Student: The target is a site-specific integrase from Enterobacteriaceae: MAKADELTFADFLSINSRLRQVSDTWADLWVSIYYTQLSVGKLVALRFEDISESGSPLKKSGIIHLLAENPVRHIIQKRRSLYPEDEFIFQSHSNRVKSIAKPVTVVAFNQALRDIAKYVTDKSVSSNSARRVQNIIHKAA

The starting design is an 80-residue minibinder: MNELQRQFVLFAYRVGTDPELTAEEIMEELVGLLRMAGDKELARYFLDEYKNKPPGEKILSKLSKEKREKYLKILEEIAN

Structure prediction before any mutation:
């Protein structure tokens, strides 16, 4: 059953916290998958020029509207401010050749998730797990 | 995805990235969000994370001992 494979919201937050201790970029990517429900492959391909202030819209289906009305815009704005020289929204800063802009890779991100998640849950965790997070129980009173 | 969960995730993001947030602001917002959620498992998570583990311990260490004990007691009450 799909819900048996889902992360609890507490586990999602714990993974976020642990990721942020080693990489703000990986933590931001994890949260961004949650907010956008986009695949990690689509997110790592995004460039700041794809959402430029000049009004040059993203040519990708629906992404511009999603980003404009989605809480992920706060993450993107903060990253633009924090990393003014970055080309990719989720750019790697740990490559040996710093003059070459490269996004974080899906393989490295999934490895980091496996390493972190074993301290949080017995479930198998990948980038897609951020798209399958259980709702919290919300009491009316 | 419900709005309260979005707020929790944004809260966690702001705590990790916004140097202008004071420890008191962080704890008041956390308590408010947890009371709205009414989810004891989530409250337990925050209680456990804030006692003696970074980053929660780092936040609480910026408060006076009296305020730190106040907020930990509130978290325990919510978590039951």

Where do they meet?

Tutor: The binder's first helix lies against target F9, F12, Y34 and Y35 and reaches toward I75. Its third helix covers target F9, A10, L13 and S14, while binder D39, in a loop, meets the target loop around I136 and I137. All structures and outcomes here are computed predictions, not measurements. Each mutant is compared with the parent, the best design so far.

Student: What does A12S do to the binder?

Tutor: Predicted binding is unchanged, and the parent stays. In the first helix, A12 only grazes target L13 and N16, and serine still brushes L13. One small side chain seems as acceptable as the other.

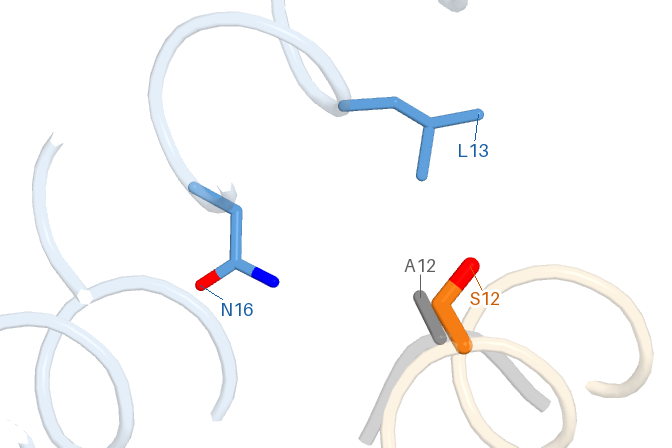
A12S near target L13 and N16, with the old side chain gray, the new one orange and target residues blue. In every panel, a dashed line is a polar contact in that particular model; the text counts only contacts that most of the models share.

Student: And D39E?

Tutor: That is a large predicted loss. Aspartate hydrogen-bonds to the backbone of target I137, whereas the glutamate mutant cannot be placed on the target with confidence. The charge is the same, so the extra carbon may spoil a closely spaced fit.

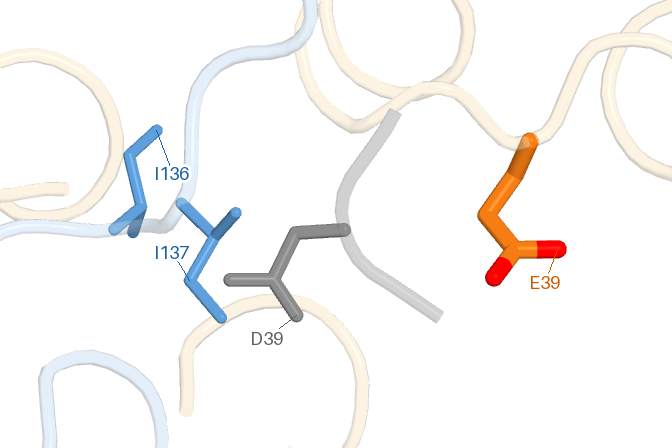
D39E laid onto the parent's pose, beside target I136 and I137.

Student: What about L42I?

Tutor: The modelled interaction gets stronger, and this becomes the parent. Both side chains pack from the third helix against target F9 and A10. Elsewhere, binder L4 picks up target I137 and binder Y13 leaves target K78. Isoleucine branches closer to the backbone, which may suit this hydrophobic patch.

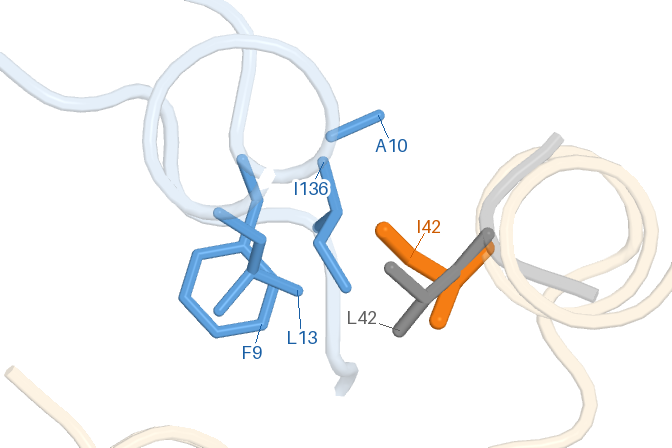
L42I with target F9, A10, L13 and I136.

Student: How does T17Y fare?

Tutor: It is predicted to bind much worse. Threonine, in the first helix, rests on target R20. Tyrosine keeps that contact, reaches target D24, D28, K78 and L82, and hydrogen-bonds to both aspartates. Binder Y13 regains target K78, while binder L4 loses target I137. Added contacts need not help: burying charged groups under a ring may cost more than the new bonds repay.

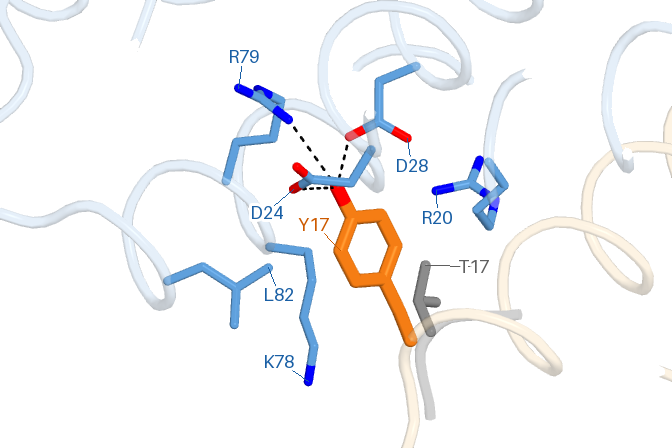
T17Y among target R20, D24, D28, K78, R79 and L82.

Student: What happens with I42D+Y45W?

Tutor: Predicted binding is sharply reduced, with no reliable placement of the binder. In the parent, I42 covers target F9 and A10, and Y45 lies on target A10, L13 and S14, hydrogen-bonding to the S14 backbone. A charge on a hydrophobic patch is probably costly, and tryptophan is bulkier and lacks the hydroxyl, but their effects cannot be separated.

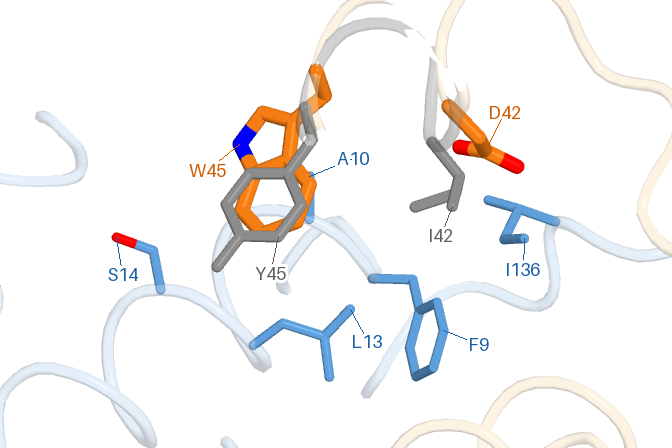
I42D+Y45W laid onto the parent's pose, with target F9, A10, L13, S14 and I136.

Student: And A12T?

Tutor: The modelled interaction gets weaker. Threonine presses against target L13, which alanine only grazes. Since serine is tolerated, the hydroxyl is an unlikely cause. The branched side chain may crowd the spot or sit less comfortably in the helix.

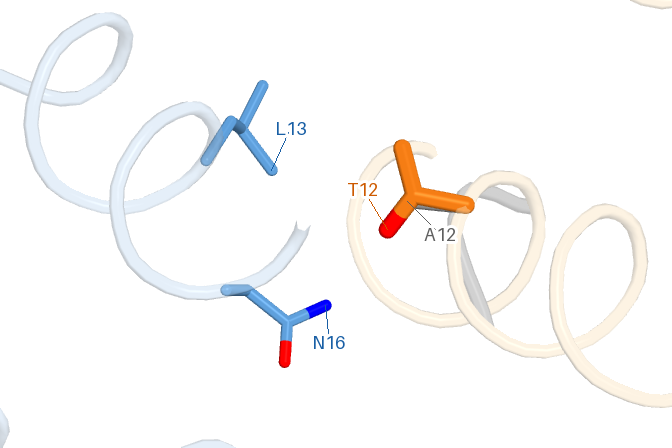
A12T beside target L13 and N16.

Student: What comes of T22S+L75F?

Tutor: A predicted loss. Neither binder position, 22 in a loop or 75 in the fifth helix, holds a steady target contact before or after. Yet binder L4 loses target I137, binder R6 loses target P71, and binder Y45 loses its hydrogen bond to target S14. A shift in the binder's own fold could be responsible, through either mutation.

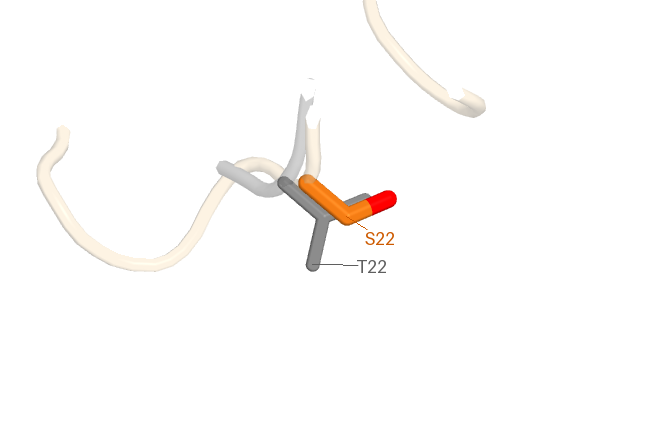
T22S, with no target residue near enough to be drawn.

Student: What about F8L?

Tutor: Predicted binding is improved, so F8L is carried forward. Leucine packs from the first helix onto target F9, as phenylalanine does. Binder V9 loses target V31, and binder Y45 loses its bond to the target S14 backbone, so the contacts don't explain the gain. The smaller side chain may simply settle more easily.

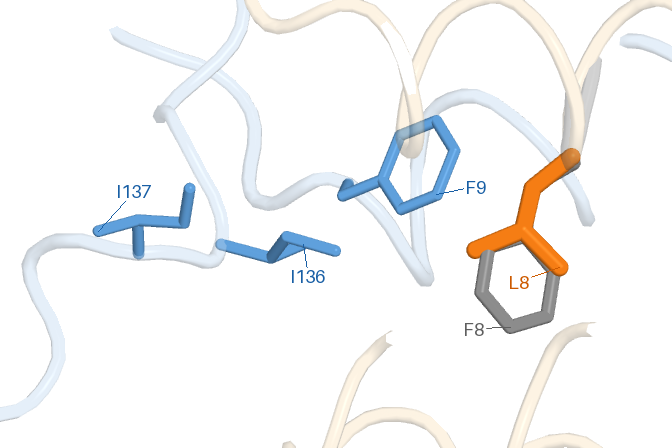
F8L with target F9, I136 and I137.

Student: How does D39A+F46N compare?

Tutor: It brings a large predicted loss. In this parent, D39 rests against target I136, and F46, in the third helix, against target L13. Neither replacement keeps a steady contact, though binder Y13 picks up target K78. Shortening one side chain and making the other polar probably loosens both spots, in unknown shares.

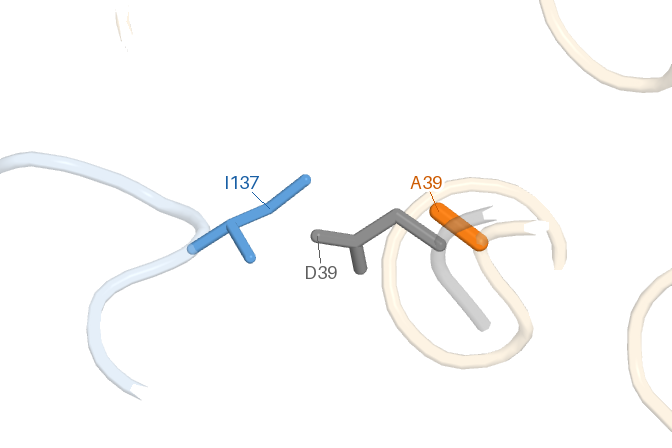
D39A near target I137, with the parent laid onto the mutant's pose.

Student: And D39Y?

Tutor: This mutant is predicted to bind far worse. Aspartate sits against target I136, but with tyrosine no dependable binding arrangement emerges. A large, uncharged ring seems a poor substitute beside that target loop.

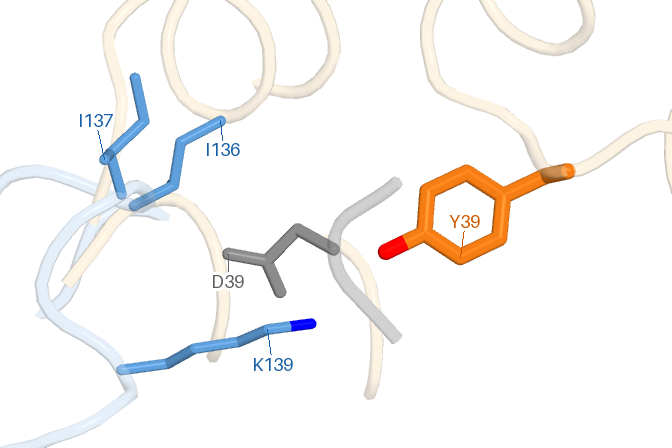
D39Y laid onto the parent's pose, with target I136, I137 and K139.

Student: What about D39R?

Tutor: Predicted binding is reduced, though less severely. Arginine only skims target I136 and I137, instead of packing on I136. Its flexibility may let it swing aside. Together with the glutamate and tyrosine results, this suggests the spot needs aspartate's short reach as well as its ability to accept a hydrogen bond.

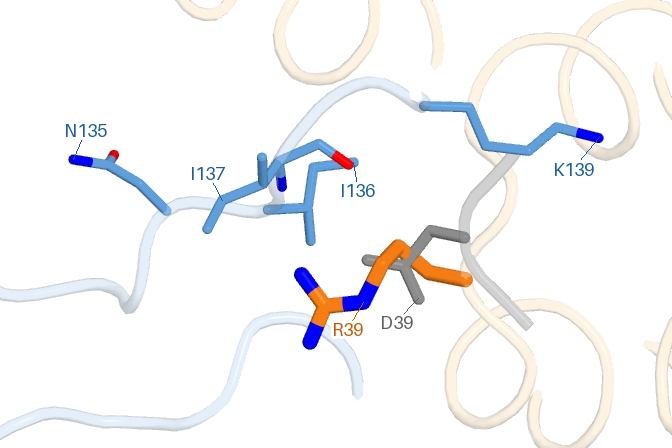
D39R beside target N135, I136, I137 and K139.

Student: What does L30A+P55G do?

Tutor: It leaves predicted binding about the same and is not kept. Position 30, in the binder's second helix, has no steady target contact either way. P55, in the fourth, brushes target S17 and Q21, and glycine gives that up. Those glancing contacts seem to count for little.

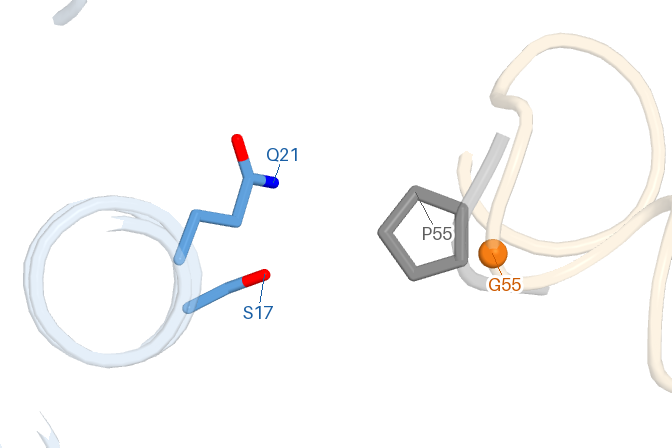
P55G near target S17 and Q21.

Student: And R6K+E57K?

Tutor: That is a predicted gain, and both mutations join the parent. In the first helix, K6 keeps arginine's packing and backbone hydrogen bond with target Y35, but drops target P71. Position 57, in the fourth helix, makes no steady target contact with either charge. The contacts offer no clear explanation, and neither mutation can be credited alone.

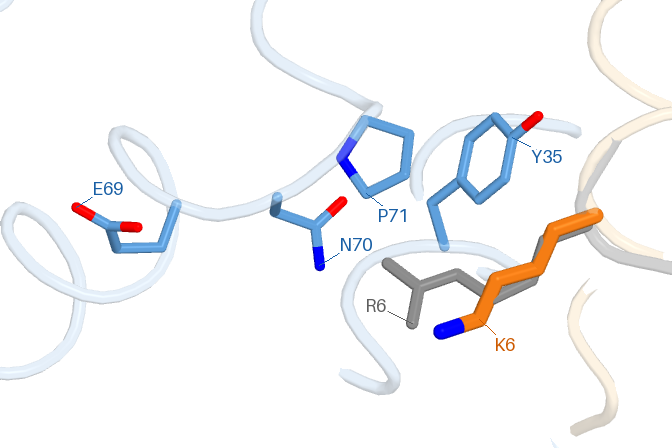
R6K with target Y35, E69, N70 and P71.

Student: How does L4I+L10W fare?

Tutor: It is predicted to bind better and becomes the parent. In the first helix, L4 has no steady contact at this stage, and I4 just brushes target H138. Binder L10 hydrogen-bonds through its backbone to target Y35. Tryptophan keeps that bond and also packs on target Y35, H74 and I75, while binder T17 gains target R20. A broad ring covering that largely aromatic and hydrophobic surface is a plausible cause, though W10 is never tested alone.

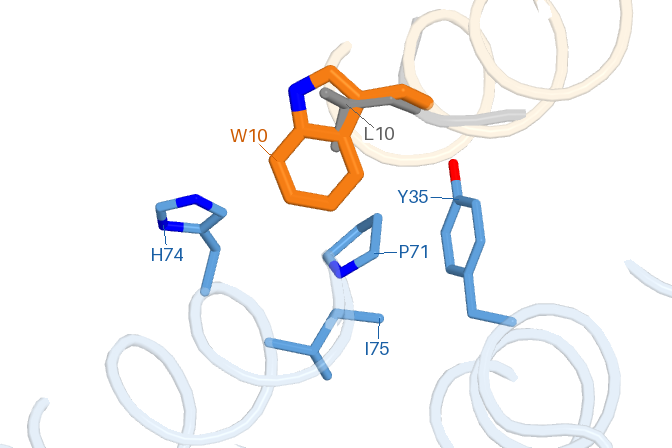
L10W with target Y35, P71, H74 and I75.

Student: What happens with K6R+E41Q?

Tutor: Predicted binding is essentially unchanged, so the parent stands. Arginine makes the same contacts with target Y35 as lysine. In the third helix, E41 packs on target A10, whereas glutamine only grazes target T8 and A10. Unless the effects cancel, either basic residue seems to serve at position 6.

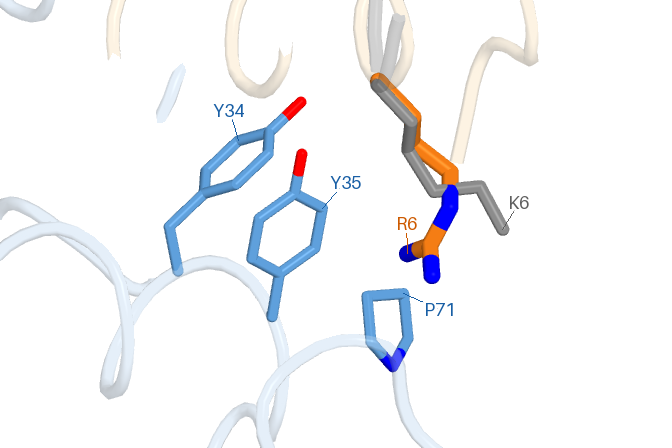
K6R beside target Y34, Y35 and P71.

Student: And G38K?

Tutor: The modelled interaction is about as strong as before, and glycine stays. In its loop, G38 lightly touches target I137. Lysine extends that light touch to target H138 and K139, and binder Q5 gains target N135. These contacts at the rim appear to add little.

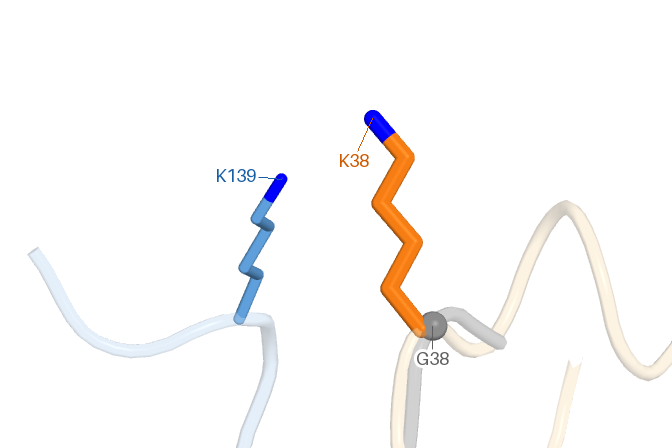
G38K near target K139.

Student: Which design comes out best overall?

Tutor: The one carrying L4I+R6K+F8L+L10W+L42I+E57K. It is predicted to bind far better than the starting design, with a confidently modelled interface. Its sequence is: MNEIQKQLVWFAYRVGTDPELTAEEIMEELVGLLRMAGDKEIARYFLDEYKNKPPGKKILSKLSKEKREKYLKILEEIAN

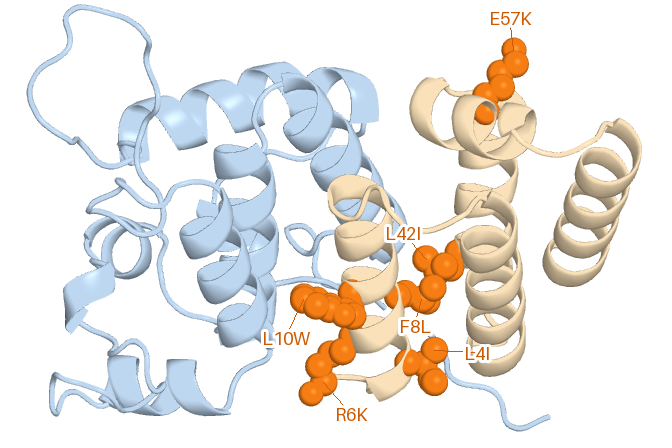
The final complex, with the target pale blue, the binder pale orange and side chains that differ from the start as orange spheres.

Student: So what does this target want from a binder?

Tutor: The predictions favor well-fitted hydrophobic side chains around target F9: leucine at binder position 8, valine at 9 and isoleucine at 42. Binder Y45 and F46 cover neighboring target L13, and the mutants that replace them, each with a second change, bring large predicted losses.

Target Y35 takes backbone hydrogen bonds from binder positions 6 and 10. Lysine or arginine appears to suit 6, and the best design has tryptophan at 10, sharing target I75 with binder Y13. Binder Q5, never varied, hydrogen-bonds to target Y34 and the backbone of Q134 and I136. Beside that target loop, the predictions strongly favor aspartate at binder position 39, bonded to the I137 backbone.

They also favor keeping binder position 12 small and unbranched, and avoiding tyrosine at 17, longer side chains at 39 and probably a charge at 42. Even residues away from the interface need care, and against this target the fit of a side chain appears to matter more than how many neighbors it touches.